# An antibody Fv against the DRBM domain of ribonuclease 3

We begin with an antibody Fv that sits across the strands and neighboring helices of its target, the double-stranded RNA-binding (DRBM) domain of ribonuclease 3 from Albidiferax ferrireducens. Every structure and binding outcome here is a model's prediction, not a measurement.

The target: DPKTELQEWLQGRKMNLPLYRVVATLGAAHKQTFDVECEIVELNFLERGIGGSRRAGEQAAAAAMLQTLKA

The starting design: VH: EVQLVESGGGLVKPGGSLRLSCAASGFTFSNHHMHWVRQTPEKRLEWVATILAISDLAYFPDSVKGRFTISRDNAKNSLYLQMNSLRAEDTAVYYCARGPPRGVLRGYNSMEVWGQGTTVTVSS VL: DIVMTQTPLSLSVTPGQPASISCKSSQRIDQTAGYSRLNWYLQKPGQSPQLLIYYASNRASGVPDRFSGSGSGTDFTLKISRVEAEDVGVYYCMQYRGTKYTFGGGTKVEIK

Predicted complex (target, then binder):
Amino acid sequence: DPKTELQEWLQGRKMNLPLYRVVATLGAAHKQTFDVECEIVELNFLERGIGGSRRAGEQAAAAAMLQTLKA
Amino acid sequence: EVQLVESGGGLVKPGGSLRLSCAASGFTFSNHHMHWVRQTPEKRLEWVATILAISDLAYFPDSVKGRFTISRDNAKNSLYLQMNSLRAEDTAVYYCARGPPRGVLRGYNSMEVWGQGTTVTVSS
Amino acid sequence: DIVMTQTPLSLSVTPGQPASISCKSSQRIDQTAGYSRLNWYLQKPGQSPQLLIYYASNRASGVPDRFSGSGSGTDFTLKISRVEAEDVGVYYCMQYRGTKYTFGGGTKVEIK
Repeated sequence: DPKTELQEWLQGRKMNLPLYRVVATLGAAHKQTFDVECEIVELNFLERGIGGSRRAGEQAAAAAMLQTLKA
Repeated sequence: EVQLVESGGGLVKPGGSLRLSCAASGFTFSNHHMHWVRQTPEKRLEWVATILAISDLAYFPDSVKGRFTISRDNAKNSLYLQMNSLRAEDTAVYYCARGPPRGVLRGYNSMEVWGQGTTVTVSS
Repeated sequence: DIVMTQTPLSLSVTPGQPASISCKSSQRIDQTAGYSRLNWYLQKPGQSPQLLIYYASNRASGVPDRFSGSGSGTDFTLKISRVEAEDVGVYYCMQYRGTKYTFGGGTKVEIK
């Protein structure tokens, strides 16, 4: 799971955990889309992900971050 | 005053090796990601290496990956580029560049401060 | 690699007149939510490049407000509202979507 993988990657390097924040919530109350930001402050990396729940948005943002770190 | 001073450039034959150095002063070197960027005779800018402030992480374009390595010595405020298996297309002015400090909320990546460059010529 | 295409290759501008430079990327550089990872640089004659714009539209410290950046997705523009003699040089865009950076080919701006 991307959040766990990202956490392990950072902890293996003695860095702080990622910061996640919801930057927007869109749609009707029964079908919301969460726009979530993932930041690794020590590296100046910032990525976003979208999901149907806060956790799904966080997983998408972490996945995008892992792609940035691997590129 | 922030300064980056490159050295180590020169004339080298194809297949040869060269090590570039960048001496940094006027800022806390260990807090910054550092880069090498080259400018070809045609004036194109080409990124060639990045080393993050966490020194075990480095990135390269495919054109130099496997031939170039980047390193830093935070105690000496110095950045290095080891260039092996040099080719004619590596001929360029090589700039050392400083990224923004790490640890700033909502920061960005960039090459904010550049040295004056050192010239590498690869020719038979 | 993401290819950055700048147009025009050169501009000759009367002092006080506007200038506009286009930069197009071969793929999107605002990965999922509109953070356009695009910078603009100016290299004045005999000098090293200097940062003008980051995140497509934010002026770096000390950059006059006559410089503005705009665009998203794959299409980006740098505008100089009134060109001054000190603005002469070569302008480059650069993308930083991931950990790899690519520059546009440059646009030379001259005073006529």

The prefixes H: and L: mark the binder's heavy and light chains, and target residues have no prefix. Numbering runs sequentially along each chain.

In CDR-H2, H:Leu52, H:Ile54 and H:Leu57 rest against Leu43, Met15 and Trp9 respectively, while H:Tyr59 hydrogen-bonds to the Leu69 backbone. CDR-H3 reaches Glu37, Glu39 and Val41. CDR-L1 lies over Glu37 and the strand from Leu46 to Arg48, and L:Thr99 of CDR-L3 meets Phe45 and Thr68. Each round makes a pair of edits to the incumbent, the best design so far, and is judged against it.

Round 1. With L:Tyr35Arg/L:Gly98Tyr, predicted binding is weaker. L:Tyr35 hydrogen-bonds to Glu37 and lies against Leu46 and Arg48, while L:Gly98 just grazes Thr68. The variant cannot be placed reliably, so we can only infer a cause: arginine may be repelled by Arg48, or tyrosine may not fit where glycine does.

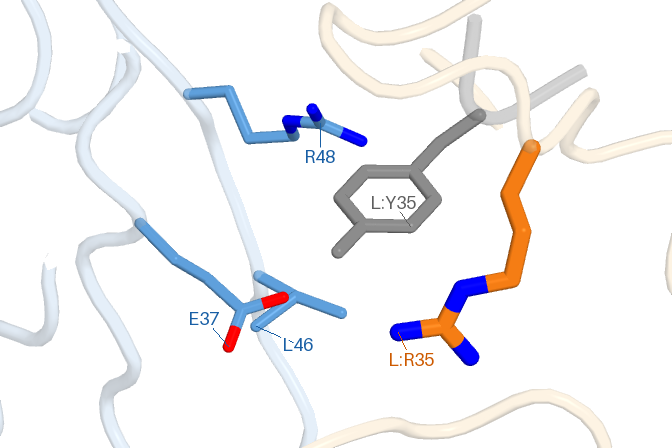
L:Tyr35Arg, overlaid on the earlier pose near Glu37, Leu46 and Arg48, with the old side chain gray, the new one orange and target residues blue. These views use one predicted model apiece and draw its polar contacts as dashes; only those that persist from model to model count as bonds in the text.

Round 2. H:Asn109Lys/L:Thr32Asn is computed to be unfavorable. H:Asn109 in CDR-H3 lightly touches Leu43, Asn44 and Phe45, and L:Thr32 in CDR-L1 brushes Arg48. A long, charged lysine may suit the uncharged stretch around Asn44 poorly, but the new pose is too uncertain to tell.

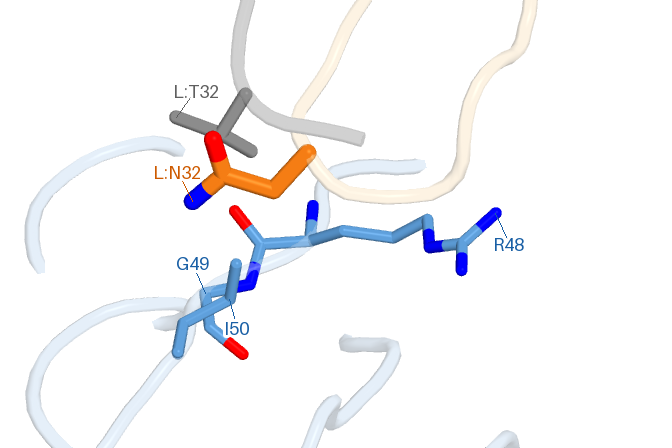
L:Thr32Asn, overlaid on the earlier pose beside Arg48, Gly49 and Ile50.

Round 3. Predicted affinity is lower for L:Ala33Tyr/L:Arg97Asn. The methyl group of L:Ala33 sits against Arg48, and L:Arg97 in CDR-L3 skims Glu47 and Thr68. No dependable pose emerges. The ring might crowd CDR-L1, or the positive charge near Glu47 might be missed.

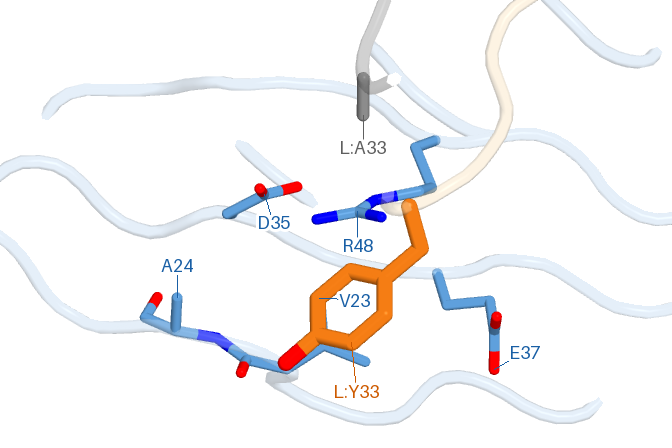
L:Ala33Tyr on the earlier pose, with Val23, Ala24, Asp35, Glu37 and Arg48.

Round 4. H:Arg106Lys/H:Asn109Met gives weaker predicted binding. H:Arg106 in CDR-H3 makes a salt bridge with Glu37 and a backbone hydrogen bond to Glu39, despite the like charge of Arg21 nearby. Lysine keeps the charge but lacks arginine's broad guanidinium group, and methionine removes an amide beside Asn44. Either could matter, though the variant's contacts are unresolved.

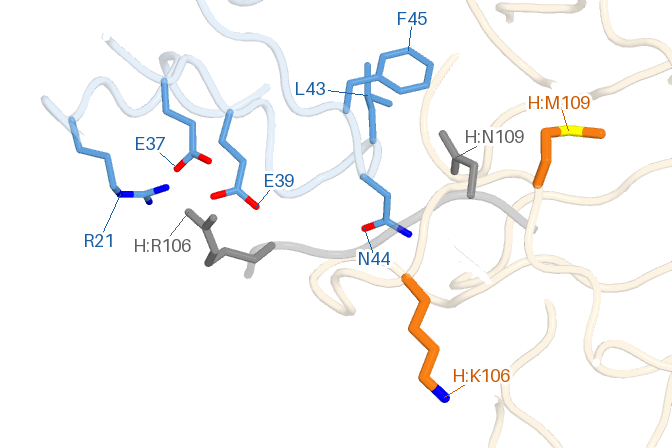
H:Arg106Lys/H:Asn109Met on the earlier pose, with Arg21, Glu37, Glu39, Leu43, Asn44 and Phe45.

Round 5. H:His33Ile/L:Arg97Gln leaves predicted affinity about the same. In CDR-H1, isoleucine keeps histidine's light touch on Leu43 and Asn44, though not Glu42, while L:Gln97 finds no lasting partner. Elsewhere, the H:Gly103 backbone gains a hydrogen bond to Asn44, and H:Arg106 trades its backbone bond to Glu39 for a salt bridge. These changes seem to balance, and the incumbent stays.

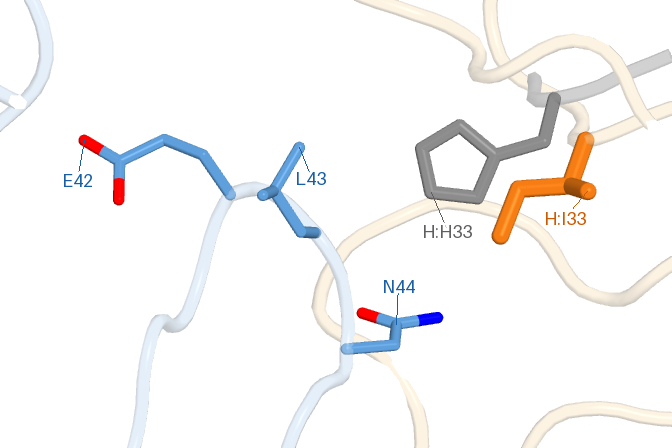
H:His33Ile beside Glu42, Leu43 and Asn44.

Round 6. For L:Gln31Trp/L:Arg37Tyr, predicted binding is essentially unchanged. Tryptophan settles against Glu47 and Arg48, where glutamine only skirts Glu47 and Gln67. But L:Arg37 gives up its salt bridge with Glu47 and its hydrogen bond to the Leu46 backbone, and tyrosine hardly reaches Leu46. H:Gly103 again bonds to Asn44. Added packing plausibly offsets lost polar contacts, and neither edit is kept.

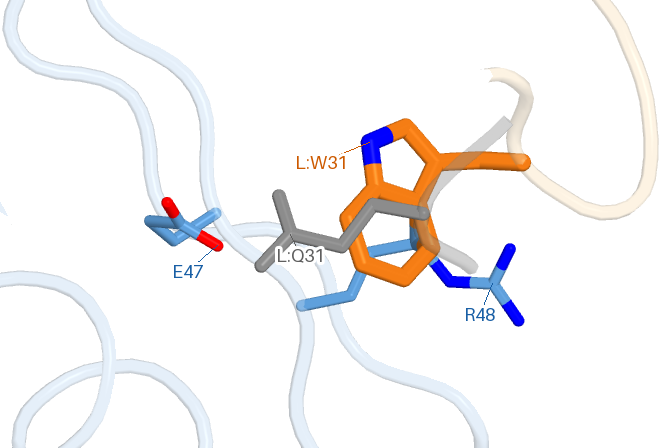
L:Gln31Trp near Glu47 and Arg48, with the old binder overlaid on the new pose.

Round 7. H:Arg102Asn/L:Lys100Asn lowers predicted affinity. H:Arg102 has only marginal contact with Glu42, as does L:Lys100 with Ala71, and the variant has no trustworthy pose. The contacts explain little, although removing positive charge may reduce attraction to this glutamate-rich face.

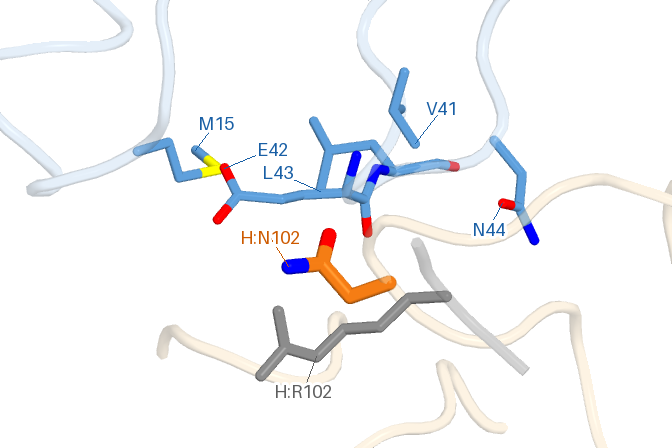
H:Arg102Asn on the earlier pose, with Met15, Val41, Glu42, Leu43 and Asn44.

Round 8. Predicted binding is weaker with H:Pro101Ser/L:Lys100Val. H:Pro101 only brushes Asn44, L:Lys100 sits at the fringe by Ala71, and the new placement is uncertain. Proline restricts the backbone, so serine may loosen CDR-H3, but the loss of the lysine could equally be responsible.

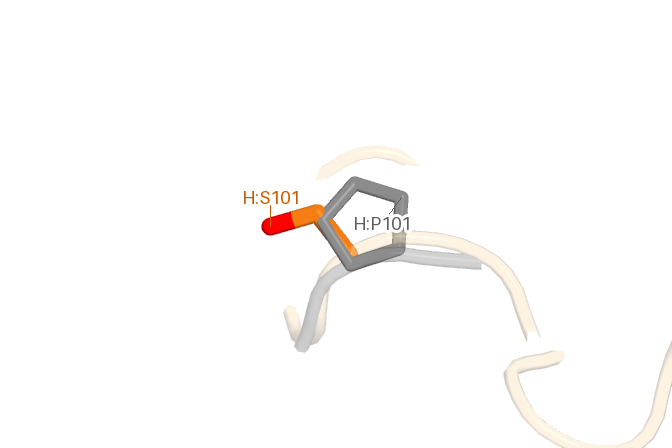
H:Pro101Ser on the earlier pose, with no target residue near enough to draw.

Round 9. H:Tyr108Asn/L:Tyr55Leu is computed to be roughly neutral. Either side chain at H:108 grazes Asn44, and L:55 in CDR-L2 loses a faint contact with Leu46. The backbones of H:Gly103 and H:Gly107 gain hydrogen bonds to Asn44, and H:Arg106 swaps its backbone bond to Glu39 for a salt bridge. Neither ring appears essential here, and the starting design remains the incumbent.

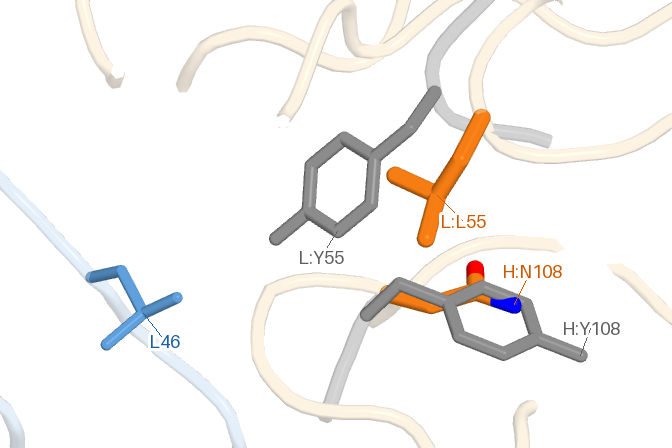
H:Tyr108Asn/L:Tyr55Leu, shown with Leu46.

Round 10. With H:Arg106Glu/L:Tyr35Phe, predicted affinity is lower. Both original side chains engage Glu37. Glutamate might suit Arg21, but it would face the negative charges of Glu37 and Glu39, and phenylalanine lacks tyrosine's hydrogen-bonding hydroxyl. Without a reliable pose, this remains chemical inference.

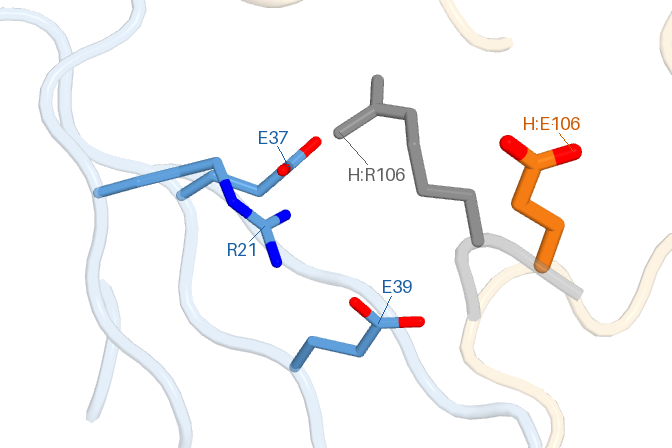
H:Arg106Glu on the earlier pose, among Arg21, Glu37 and Glu39.

Round 11. With H:Leu105Arg/L:Asp30Lys, predicted affinity is higher. Leucine at this CDR-H3 position rests on Val41. Arginine keeps that contact, extends to Leu19 and forms a salt bridge with Glu39, while the H:Gly103 backbone bonds to Asn44. A hydrocarbon stem with a charged tip seems well matched to a nonpolar patch bordered by an acid. L:30 has no persistent contact before or after, though its charge reversal may contribute. Both edits pass into the new incumbent.

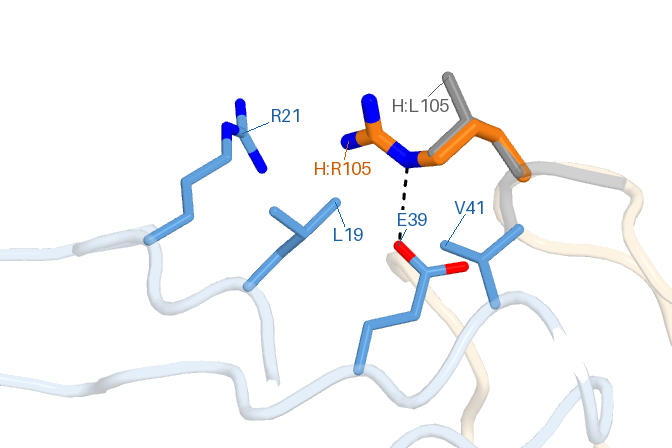
H:Leu105Arg with Leu19, Arg21, Glu39 and Val41.

Round 12. H:His33Tyr/H:Asn109Tyr is computed to be strongly unfavorable. In this incumbent, H:His33 lies against Leu43 and H:Asn109 against Asn44, each hydrogen-bonding to its partner's backbone. The variant yields no credible pose. Tyrosines are probably too large to reproduce such close contacts with the target's main chain.

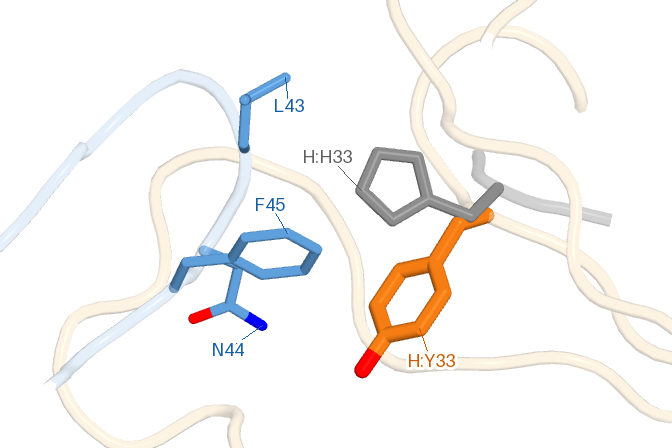
H:His33Tyr beside Leu43, Asn44 and Phe45.

Round 13. Predicted binding is far weaker for H:Ser55Trp/H:Tyr59Met, both in CDR-H2. H:Ser55 just reaches Arg13, while H:Tyr59 leans on Leu69 and Ala71 and bonds to the Leu69 backbone. Methionine cannot donate that hydrogen bond, and tryptophan may crowd the loop, though the variant's position is too doubtful to check.

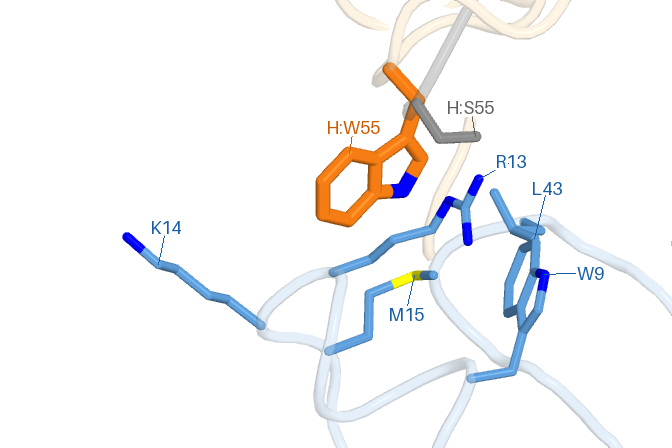
H:Ser55Trp with Trp9, Arg13, Lys14, Met15 and Leu43.

Round 14. H:Leu52Met/L:Gly98Ala is computed to be favorable. Methionine covers Leu43 and Phe45, as leucine does in the incumbent, and alanine meets Phe45 where glycine only skims Glu47 and Thr68. Nearby, H:Leu57 gains Leu43, H:Arg102 pairs with Glu42, and H:His33 moves its hydrogen bond from Leu43 to Asn44, although H:Arg106 loses its bridge to Glu37. A flexible side chain and an added methyl may together fit this hydrophobic patch more closely. We carry both forward.

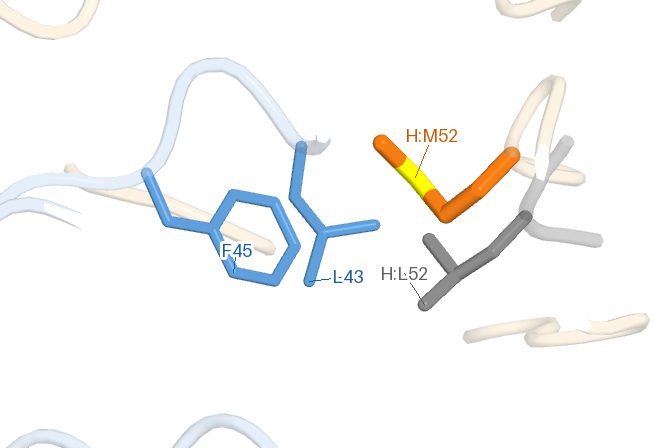
H:Leu52Met beside Leu43 and Phe45.

Round 15. H:Arg105Lys/L:Arg97Tyr makes predicted binding weaker. Lysine stays on Val41 but loses the packing and salt bridge with Glu39, suggesting that charge alone is not enough. L:Arg97, which now forms a salt bridge with Glu47, gives way to a tyrosine that hydrogen-bonds to that residue and lies against it. L:Ala98 also loses its packing with Phe45, and L:Thr99 with Thr68, so either edit may bear the cost.

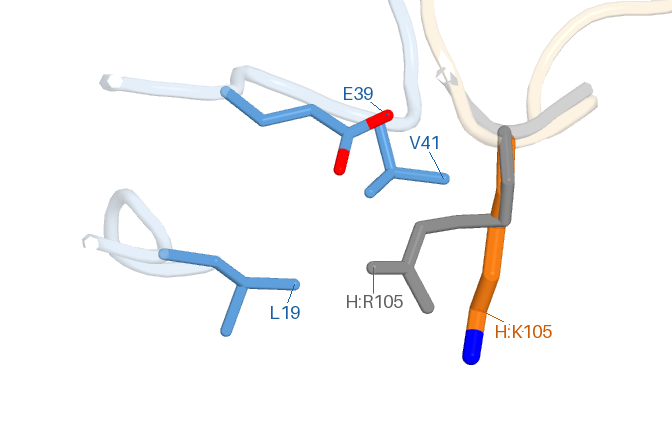
H:Arg105Lys with Leu19, Glu39 and Val41.

Round 16. Predicted affinity is much lower after H:Arg105Leu/L:Thr32Ser. Leucine retains Val41 but cannot pair with Glu39. Serine, lacking the methyl of a threonine that sits against Leu46, merely brushes Leu46 and Glu37. The salt bridges from H:Arg102 to Glu42 and from H:Arg106 to Glu39 also disappear. This fits a preference for arginine at H:105, without isolating it.

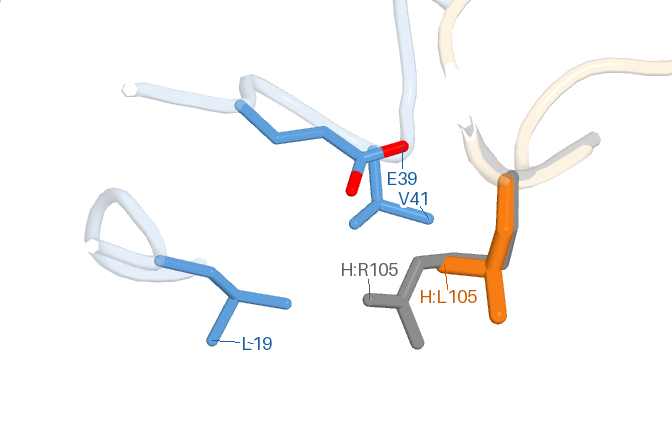
H:Arg105Leu with Leu19, Glu39 and Val41.

Round 17. H:Ser55Ala/L:Ala33Gly makes predicted binding stronger. Serine lightly touches Arg13 and Met15, and alanine adds glancing contacts with Trp9 and Leu43, perhaps suiting these largely nonpolar surroundings. L:Ala33, by now only grazing Arg21 and Glu37, becomes a glycine whose backbone hydrogen-bonds to Glu37, possibly because the loop can approach more closely. Yet the bridges from H:Arg102 to Glu42 and H:Arg106 to Glu39 are lost, as is the L:Arg37 bond to Leu46, so the contacts explain the gain only partly. This variant becomes the incumbent.

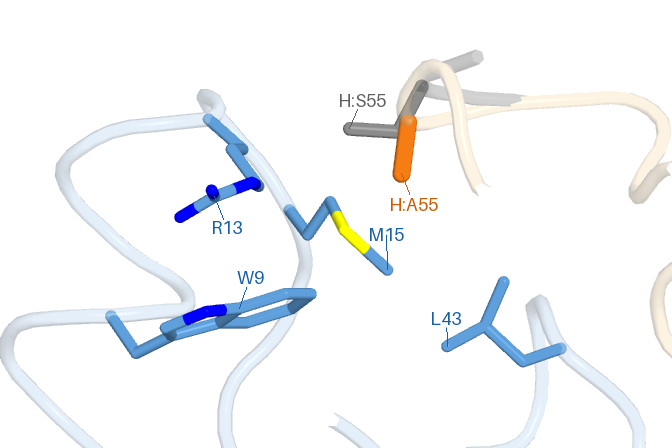
H:Ser55Ala among Trp9, Arg13, Met15 and Leu43.

Round 18. For H:Tyr108Trp/L:Thr99Glu, predicted binding is far weaker. The H:Tyr108 backbone hydrogen-bonds to Asn44, which tryptophan scarcely contacts. Glutamate keeps threonine's contact with Phe45 but not with Thr68. H:Arg106 regains its bridge to Glu37, but H:His33 loses its bond to Asn44, H:Tyr59 its packing with Ala71, and L:Gln31 its backbone bond to Arg48. Extra bulk, or a charge beside Phe45, may disturb how the whole Fv sits. The incumbent stands.

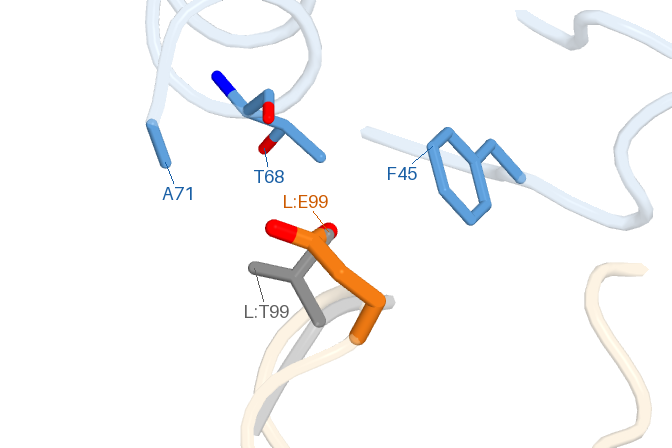
L:Thr99Glu with Phe45, Thr68 and Ala71.

The best design overall comes from round 17 and carries H:Leu52Met/H:Ser55Ala/H:Leu105Arg/L:Asp30Lys/L:Ala33Gly/L:Gly98Ala. Its predicted binding is far stronger than the starting design's, and its interface is modelled with confidence.

The final design: VH: EVQLVESGGGLVKPGGSLRLSCAASGFTFSNHHMHWVRQTPEKRLEWVATIMAIADLAYFPDSVKGRFTISRDNAKNSLYLQMNSLRAEDTAVYYCARGPPRGVRRGYNSMEVWGQGTTVTVSS VL: DIVMTQTPLSLSVTPGQPASISCKSSQRIKQTGGYSRLNWYLQKPGQSPQLLIYYASNRASGVPDRFSGSGSGTDFTLKISRVEAEDVGVYYCMQYRATKYTFGGGTKVEIK

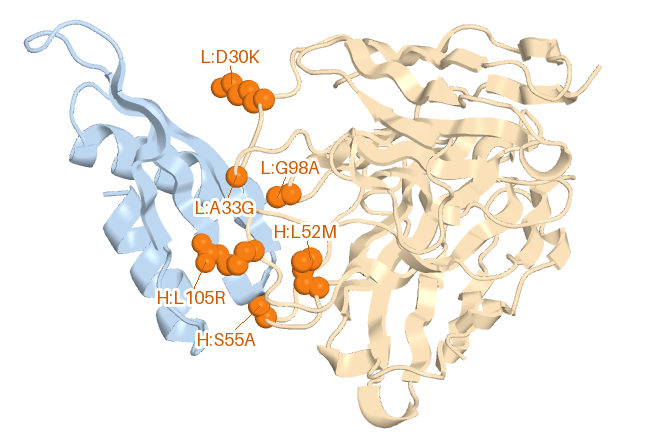
The whole final complex, with the target pale blue, the binder pale orange and side chains that differ from the start as orange spheres.

So what does this target want from a binder? Because the edits come in pairs, each preference is an inference. The predictions favor nonpolar cover over Leu43 and Phe45, supplied by H:Met52, H:Ile54, H:Leu57, L:Ala98 and L:Thr99, along with H:Tyr59, which also bonds to the Leu69 backbone. Between Leu43 and Phe45, Asn44 takes hydrogen bonds from the CDR-H3 backbone and from compact polar side chains at H:109 and H:33, although isoleucine appears tolerated at H:33 in the starting design.

By Glu39 and Val41, the predictions favor arginine at H:105 over lysine or leucine, with arginine retained at H:106. Where the loops come close, they favor small residues: alanine at H:55 and L:98, glycine at L:33 by Glu37, and threonine at L:32 against Leu46. They argue against large aromatic rings at H:33, H:55, H:109, L:33 and L:98, against glutamate at H:106 or L:99, and against giving up the tyrosines at H:59 and L:35.